Fitting a nanobody to a Bacteroidales nucleotidyl transferase domain

A surface that mixes oily and polar groups asks two things of a binder: cover the hydrophobic side chains, and replace the hydrogen bonds that polar groups lose when water is pushed aside. This site, on a polymerase nucleotidyl transferase domain-containing protein from Bacteroidales, is such a surface. Isoleucines and aromatic rings lie among aspartates, serines and asparagines, spread over strands, helices and loops.

The target sequence is: MINNQILNAIRDKVSQIVPKGATVILFGSRARGDAREDSDWDVLILLDKDHITSQDIDDYSYPLCELGWDYNQCINTILYTKRDWESSIISPFRENVTEDGIKLLG

The starting nanobody is: EVQLVESGGGVVQPGGSLRLSCAASGFRVGFYLMSWVRQAPGKGPEWVSSIYGIQGGTLYADSVKGRFTISRDNSKNTLYLQMNSLRPEDTALYYCARDGGSSEDSSGYVSSQGTLVTVSS

A model of the two together, with the target as the first chain:
């Protein structure tokens, strides 16, 4: 019930704020279905641009962090460009997200 | 210029502890996914742990869960790895990395040179 509210809020917020061409993925225990009540919400945003900027953090990461506070939840956001995501060659992290992640947008 | 400089490696007996540090310059560690990676002799790189997000989400490889703790101090722009209950198989060159780039510094993947951790009797 509360988890569905938060998930819907995350989905709605990213739909509002991320640009066209972005991909948003929920990963971690919330995506796997083995989360505890105190587990974080882990969100990956893949942007269709050349480089991540400080403005991207202000535009995308901060609003999701603030949303988490409204629900007394911890939402952690990771930003990558699509290029950097595809070219990360020593990242078992990418493999785990690919296996377990749930696409929220894009 | 973007740079990562690590320290804290050394020789320790099994069951011992070490704390690694990684000082960053040219970017803020709190805004990126930061990782520790290790490479044992004759093997490829193995991801160890990451910290990310404004609030500091953490991820660990199964082989180190419960023994290692990643942390950061954003005011010092420094990443840490506390390694407890060390085993001989933890012997490796450990380095820190930022995966991904920033237009402000034109850098993509950035890593430190590495610090050797040797766990042996």
């Amino acid at each position: 019930m509360i988890n569905n509210q938060i998930l819907n809020a995350i989905r709605d917020k990213v739909s509002q704020i991320v640009p066209k061409g972005a991909t948003v993925i929920l990963f971690g225990s919330r995506a796997r279905g083995d989360a505890r009540e105190d587990s974080d919400w882990d969100v990956l945003i893949l942007l269709d641009k050349d480089h991540i900027t400080s403005q991207d953090i202000d535009d995308y990461s901060y609003p999701l962090c603030e949303l988490g506070w409204d629900y007394n939840q911890c939402i952690n956001t990771i930003l990558y460009t699509k290029r950097d995501w595809e070219s990360s060659i020593i990242s078992p992290f990418r493999e785990n997200v690919t296996e377990d992640g749930i696409k929220l947008l894009g | 210029e973007v740079q990562l400089v690590e320290s804290g490696g050394g020789v320790v007996q099994p069951g011992g502890s070490l704390r690694l540090s990684c000082a960053a310059s040219g970017f803020r560690v709190g805004f990126y996914l930061m990782s520790w990676v290790r490479q044992a002799p004759g093997k490829g790189p193995e991801w160890v742990s990451s910290i990310y997000g404004i609030q500091g989400g953490t991820l660990y490889a199964d082989s180190v869960k419960g023994r290692f703790t990643i942390s950061r101090d954003n005011s010092k722009n420094t990443l840490y790895l506390q390694m407890n209950s060390l085993r001989p198989e933890d012997t490796a060159l450990y380095y820190c990395a930022r995966d991904g780039g920033s237009s402000e510094d034109s850098s993509g993947y950035v890593s430190s040179q590495g610090t050797l951790v040797t766990v042996s009797s």

Every structure and every effect on binding described here is computed rather than measured. Residues are numbered sequentially along each chain, without an antibody numbering scheme. A script makes each variant by editing the parent, the best design so far, and edits carry forward only when the variant improves on it. Edited residues always belong to the binder, whose three binding loops are called CDR1, CDR2 and CDR3.

The first variant combines G56Q and G101L. G56 in CDR2 grazes target N76, while the backbone of G101 in CDR3 hydrogen bonds to target D84. Is the prediction a gain, a loss or no change?

Result: A loss. The variant has no reliable pose from which to read contacts. Glycine fits tight spaces and unusual backbone angles, so either larger residue could be the obstacle.

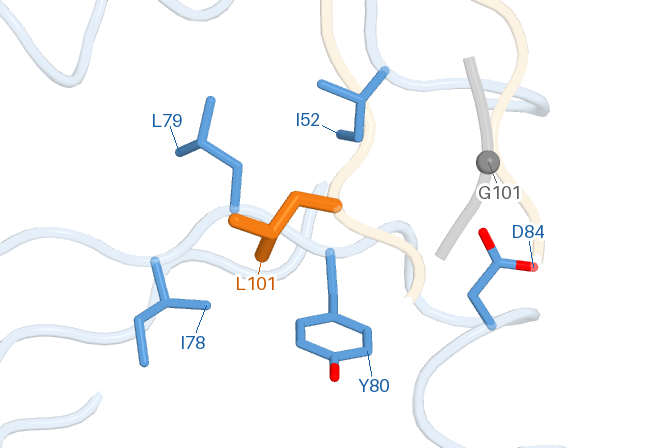
G101L laid onto the parent's pose, with the old side chain gray, the new one orange, and target I52, I78, Y80 and D84 blue. Each close-up shows one of several predicted models, with close polar atoms joined by dashes; the discussion ignores those that don't recur across predictions.

Binder G53 lies lightly against target N76 and T77, and binder Y109 rests on target I90. Is there any predicted binding penalty from G53L with Y109R?

Result: Yes, a large one, and no dependable pose emerges. Leucine may crowd the target strand, or charged arginine may be a poor cover for isoleucine, but the two effects cannot be separated.

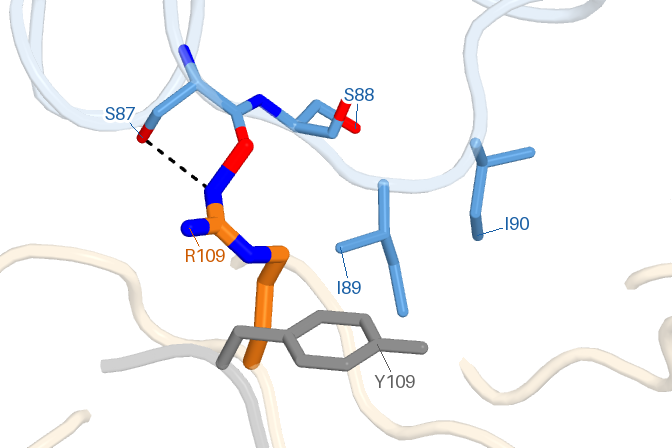
Y109R beside target S87, S88, I89 and I90.

In CDR3, G100 just reaches target D84, and S103 skims target H51 and I52. If G100Y and S103N were the only differences from the parent, would predicted binding remain the same?

Result: Yes, about the same. Y100 lies against target Y80, D84 and S88 and hydrogen bonds to the backbone of S87, while binder N103 stays peripheral. The added contacts bring no evident advantage, and neither edit is kept.

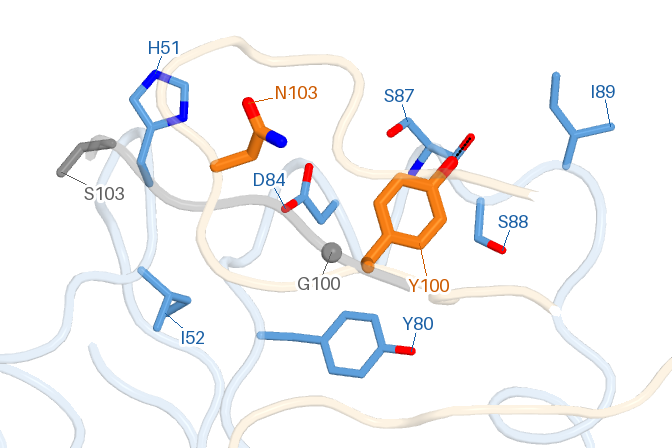
G100Y and S103N with target H51, I52, Y80, D84, S87 and S88.

F31Y adds a hydroxyl to the CDR1 ring that sits on target I57, and G101A adds a methyl where the backbone bonds to target D84. Gain, loss or no change in modelled binding?

Result: Essentially no change. Both contacts survive, which suggests that position 101 has room for at least a small side chain.

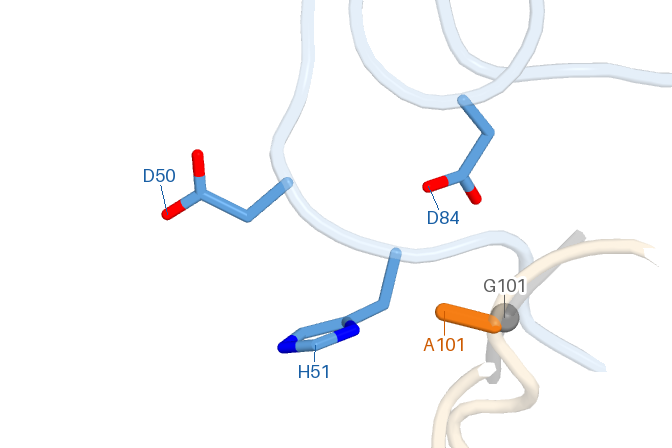
G101A near target D50, H51 and D84.

Binder Y52 contacts target F27, D42, N76 and I78, and hydrogen bonds to D42. Does Y52A carry any computed penalty?

Result: None to speak of, and no bonus either. Alanine only brushes target I78, and the pose shifts. Binder V37, W47 and L59 pick up target P92, F93 and F27 respectively, while contacts with target I57, S61 and Y62 disappear. The new packing may compensate for the missing ring.

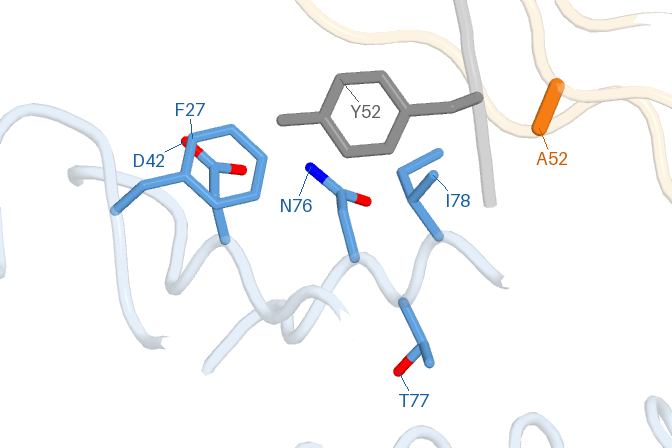
Y52A among target F27, D42, N76, T77 and I78.

Binder D99 hydrogen bonds to target S88, as the backbone of binder G101 does to target D84. With D99M and G101T as the only differences, would predicted binding hold steady?

Result: No, it would decrease. The nanobody can no longer be placed with confidence. Methionine cannot reproduce aspartate's hydrogen bonding, and branched threonine may strain the loop, so either could be responsible.

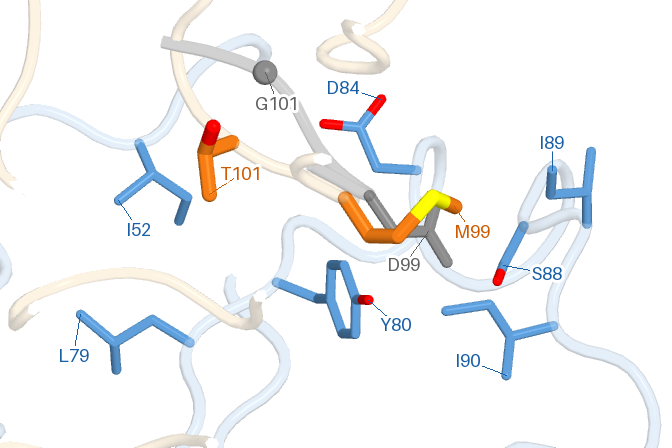
D99M and G101T with target Y80, D84, S88, I89 and I90.

F31N replaces the ring resting on target I57 with a small amide. Is a gain, a loss or no change expected?

Result: No real change. N31 keeps only a glancing contact with that isoleucine, so the phenylalanine seems to contribute little in the starting design, which is still the parent.

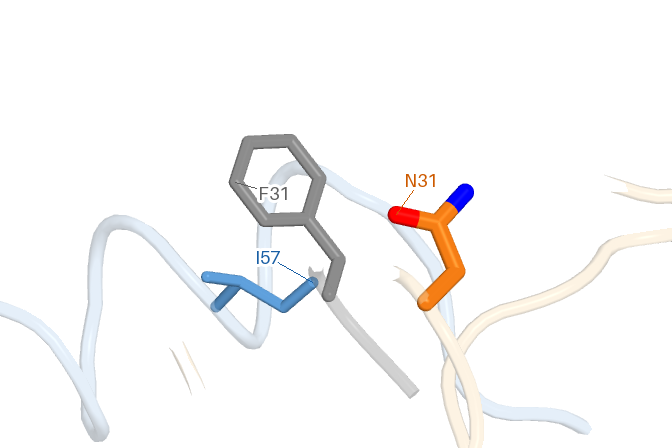
F31N next to target I57.

Binder F31 touches target I57, and binder Q55 lies against target C65 and C74. Any predicted penalty from pairing F31Y with Q55F?

Result: None; it's a bonus, and this variant becomes the parent. Y31 reaches target S54 as well as I57. F55 keeps glutamine's partners and adds target I75 and N76, and the backbones of binder I54 and F55 both hydrogen bond to target N76. Broader packing and a better seated CDR2 plausibly help, though neither edit is tested alone.

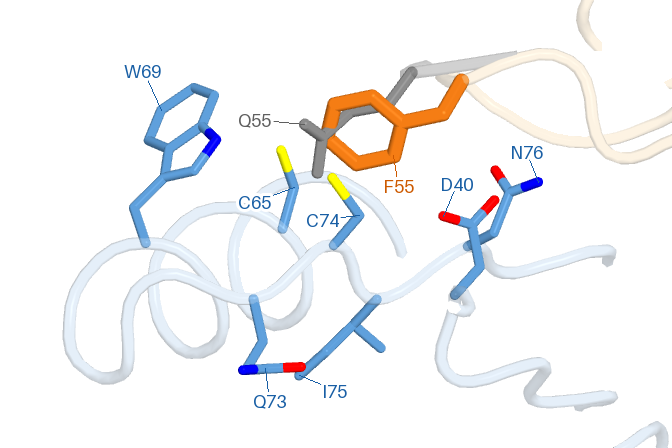
Q55F with target C65, W69, C74, I75 and N76.

The parent's Y31 now spans target S54 and I57. If Y31N were the only difference, would computed binding remain the same?

Result: No, it would decrease. N31 retains target I57 but not S54, binder I54 leaves target S61, and hydrogen bonds rearrange in CDR2 and CDR3. Phenylalanine, tyrosine and asparagine looked interchangeable earlier, so tyrosine's value probably depends on a pose that lets it reach target S54.

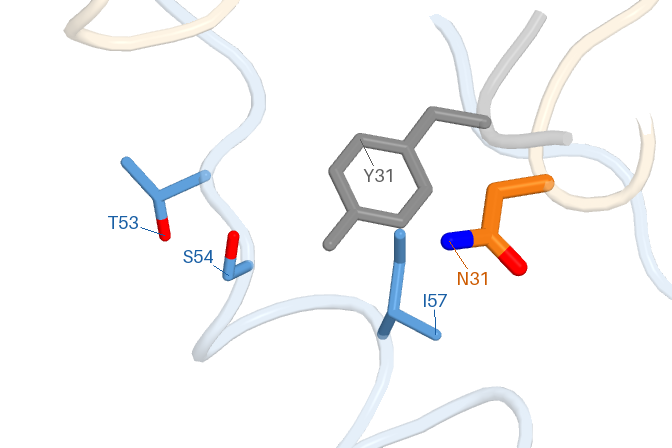
Y31N beside target T53, S54 and I57.

Binder L33 nestles among target I78, Y80 and F93, while binder F55 covers target C65, C74, I75 and N76. Gain, loss or no change in the prediction from L33F with F55H?

Result: A large loss. F33 trades target Y80 for I90. H55 keeps target C74 and the backbone bond to N76, but gives up C65 and I75. A rigid ring at 33 may disturb the fit, although histidine's reduced packing could also matter.

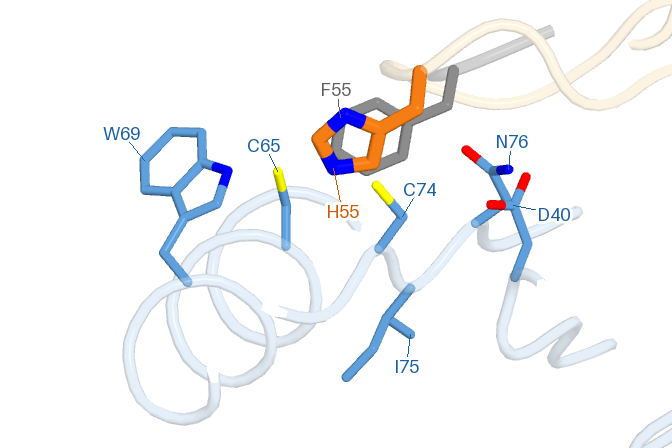
F55H with target C65, W69, C74, I75 and N76.

Binder Y32 makes only faint contact with target I52 and I78. Is any binding penalty expected from Y32V?

Result: Yes, a penalty. Valine just grazes target I78, and binder Y31 and I54 lose their contacts with target S54 and S61 respectively. The ring may help position its neighbours even while touching little itself.

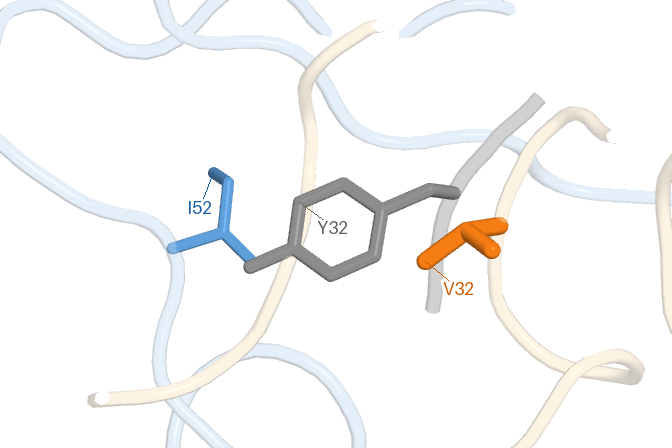
Y32V near target I52.

D105 in CDR3 has no consistent contact with the target. If D105S were the only change, would modelled binding stay the same?

Result: No, it would increase, and the edit joins the parent. S105 has no lasting contact either, but binder S102 gains a hydrogen bond to target D84. Removing a negative charge may help this acidic loop settle near the target's aspartate. The same bond appeared with Y31N, so it does not guarantee a gain.

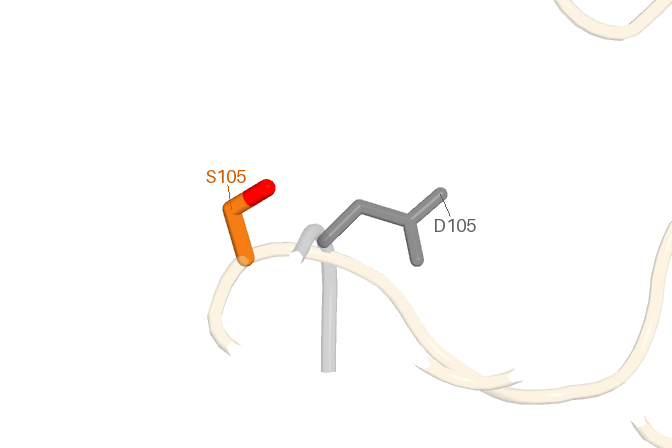
D105S, with no target residue close enough to be drawn.

G100K puts a long, positive side chain where glycine only skirts target D84. Does the prediction show a gain, a loss or no change?

Result: A large loss. Despite their opposite charges, lysine hardly engages that aspartate. Binder L33 loses target I90, binder D99 loses its packing against target S88, and binder Y52 loses its backbone bond to target N76. Tyrosine was tolerated here, so size alone is an unlikely cause; a charge left without a partner is one possibility.

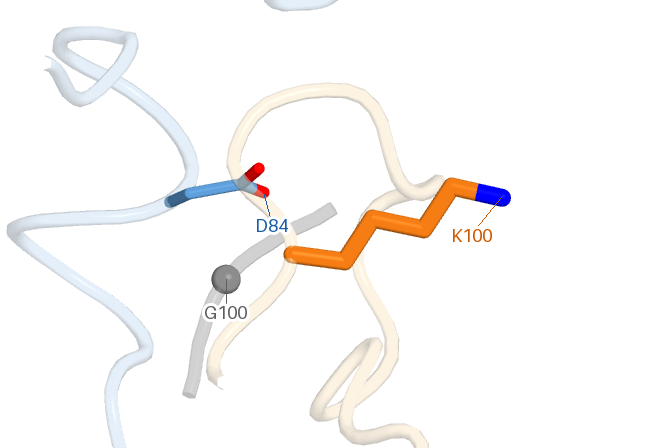
G100K beside target D84.

Binder F55 still covers target C65, C74, I75 and N76, and binder G100 has only its slight contact with target D84. Any computed penalty from F55I with G100N?

Result: None; it's a bonus, and both edits enter the parent. I55 contacts only target N76, keeping its backbone bond, and binder G56 adds another to the same residue. N100 leans on target D84, hydrogen bonds to the backbones of D84 and S88, and bonds through its own backbone to target Y80. This network may outweigh the lost ring packing, but the gain belongs to the pair.

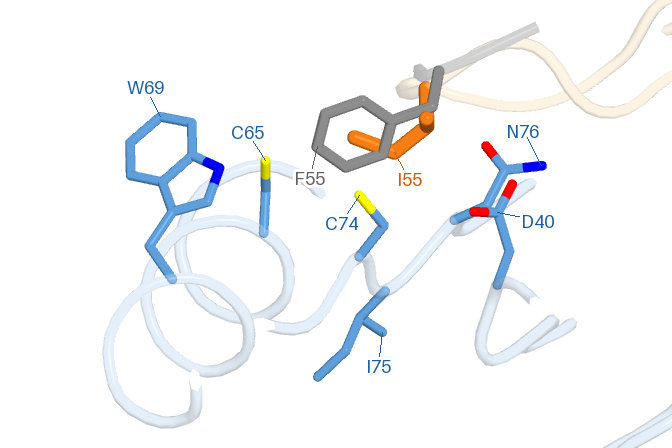
F55I with target C65, W69, C74, I75 and N76.

Binder S103 sits at the fringe of target H51 and I52. Would predicted binding remain the same with S103Y alone?

Result: No, it would fall sharply. Tyrosine settles on target I52, but binder D99 loses hydrogen bonds to target Y80 and S91, and binder L33 also parts from Y80. Accommodating the ring seems to pull CDR3 away from more useful contacts.

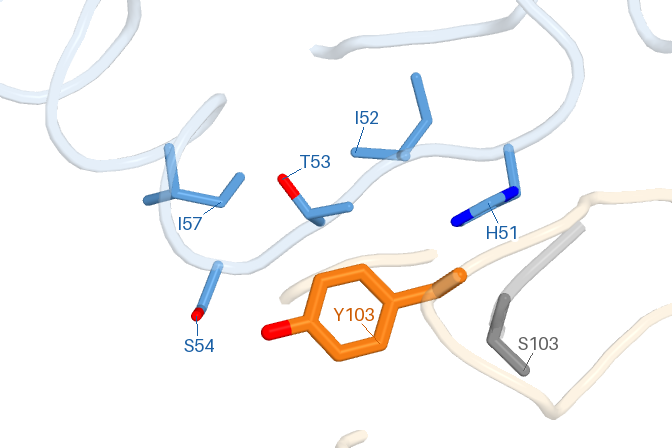
S103Y near target H51, I52, T53, S54 and I57.

G56T alters a glycine whose backbone bonds to target N76, and S103Q lengthens the serine bordering target H51 and I52. Gain, loss or no change in computed binding?

Result: A large loss. T56 keeps the backbone bond, while Q103 finds no stable partner. Binder Y52 loses target F93 and its bond to N76, and binder W47 moves from target S91 to I90. Threonine may distort the CDR2 turn, though glutamine could share the blame.

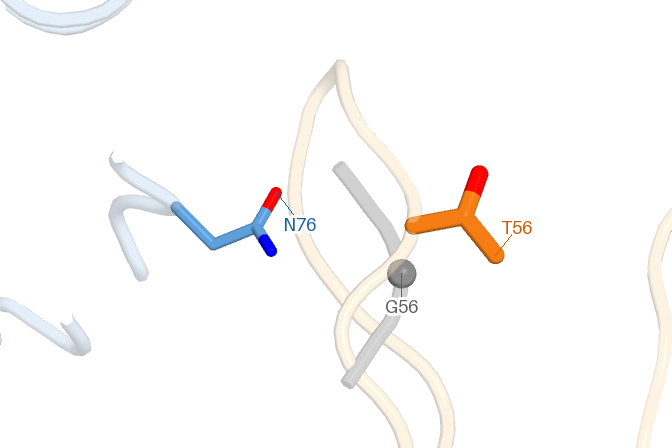
G56T next to target N76.

Binder N100 hydrogen bonds with target Y80, D84 and S88, and binder E104 rests against target H51 and T53. Is there any modelled penalty from N100G with E104Y?

Result: Yes, a penalty. Glycine merely brushes target Y80 and D84, and Y104 makes no persistent contact. Binder D99 gains target S88 but loses its bonds to the backbones of I90 and S91. This fits a role for asparagine in organising the loop, although both edits remove contacts.

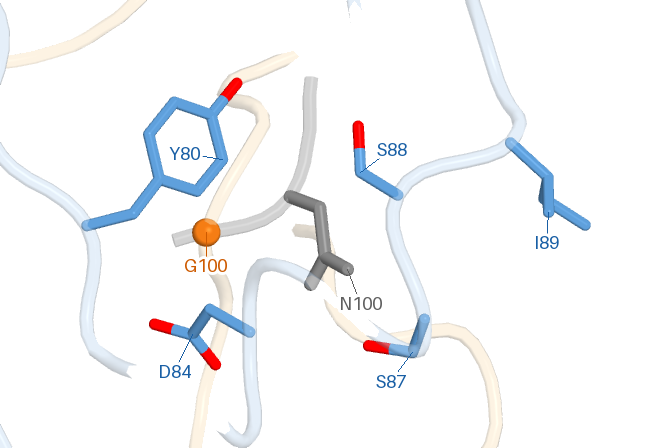
N100G among target Y80, D84, S87, S88 and I89.

In this parent, L33 sits against target Y80 and F93. If L33F were the only difference, would binding be expected to stay the same?

Result: No, it would decrease greatly. Phenylalanine keeps both partners and adds target I78 and I90, yet binder Y52 loses target F93 and its backbone bond to N76, and binder W47 loses target S91. The ring probably wedges its neighbours out of place, which would also fit the earlier variant containing it.

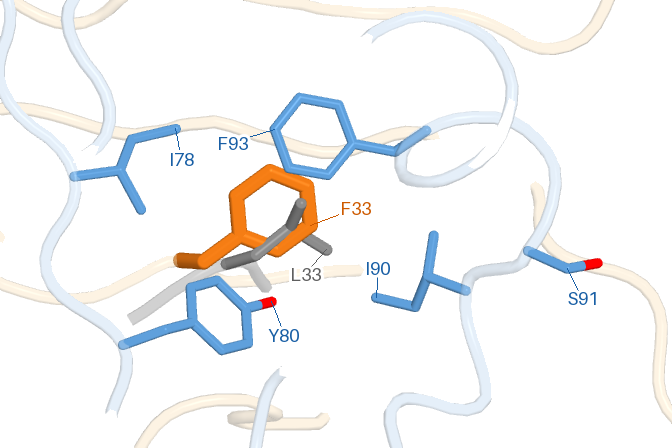
L33F among target I78, Y80, I90, S91 and F93.

Binder G53 lightly borders target N76, T77 and I78. Binder D99 lies against target I89 and I90 and hydrogen bonds with Y80, I90 and S91. Is a gain, a loss or no change predicted for G53N with D99N?

Result: A large loss, with no trustworthy pose. Asparagine at 99 swaps an acceptor oxygen for a donor group, which could break the network, while a side chain at 53 may collide with the strand. Their shares are unknown.

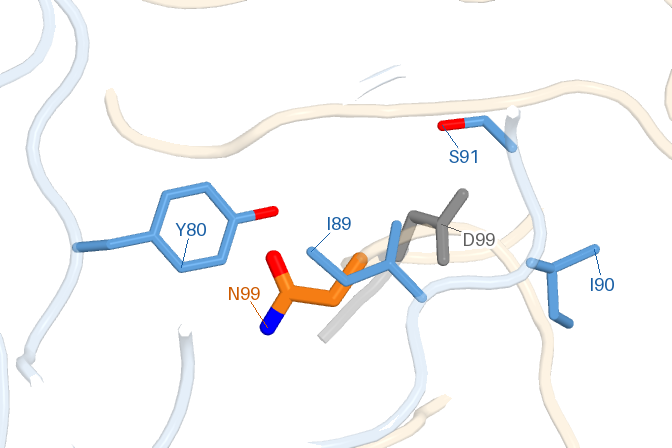
D99N laid onto the parent's pose, with target Y80, I89, I90 and S91.

The best design overall carries F31Y, Q55I, G100N and D105S relative to the start. It is predicted to bind far better than the starting nanobody, and its interface is modelled with confidence.

Its sequence is: EVQLVESGGGVVQPGGSLRLSCAASGFRVGYYLMSWVRQAPGKGPEWVSSIYGIIGGTLYADSVKGRFTISRDNSKNTLYLQMNSLRPEDTALYYCARDNGSSESSSGYVSSQGTLVTVSS

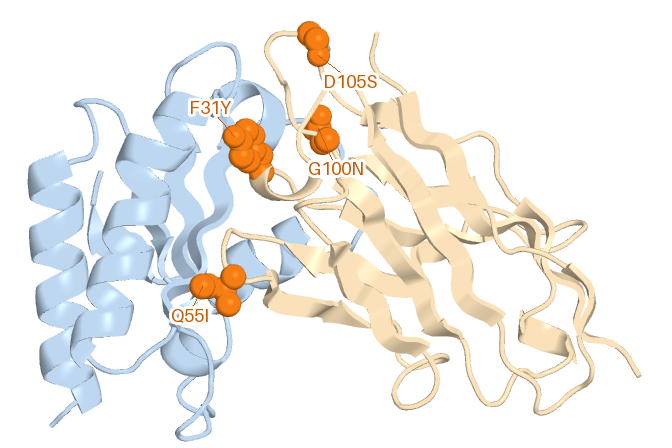
The whole final complex, with the target pale blue, the binder pale orange and the side chains that differ from the start as orange spheres.

Against this target, the predictions favor two hydrogen bond networks around a closely fitted hydrophobic patch. In CDR2, the backbones of Y52, I54, I55 and G56 converge on target N76. Position 55 is hydrophobic in the improved designs, as either phenylalanine or isoleucine. In CDR3, short polar side chains suit the site: D99 engages target I90 and S91, N100 engages target D84 and S88, and S102 links target I52 and D84. Neutral serine is favored over aspartate at 105, even without direct contact.

For packing, the predictions favor leucine at binder position 33, against target Y80 and F93, and tyrosines at 31 and 32, facing target S54, I57 and I52. Binder W47, L59 and Y109 cover target P92, F93 and I90 respectively. The ring of binder Y52 is well connected, although the starting design could do without it by shifting its pose.

The clearest things to avoid in the binder are phenylalanine at 33, lysine at 100 and tyrosine at 103, each predicted to be very costly on its own. Keeping G53, G56, D99 and a small residue at 101 also looks prudent, though that evidence comes only from paired edits. A larger side chain often finds extra contacts here, but the predictions favor it only when the neighbouring residues keep their own fit.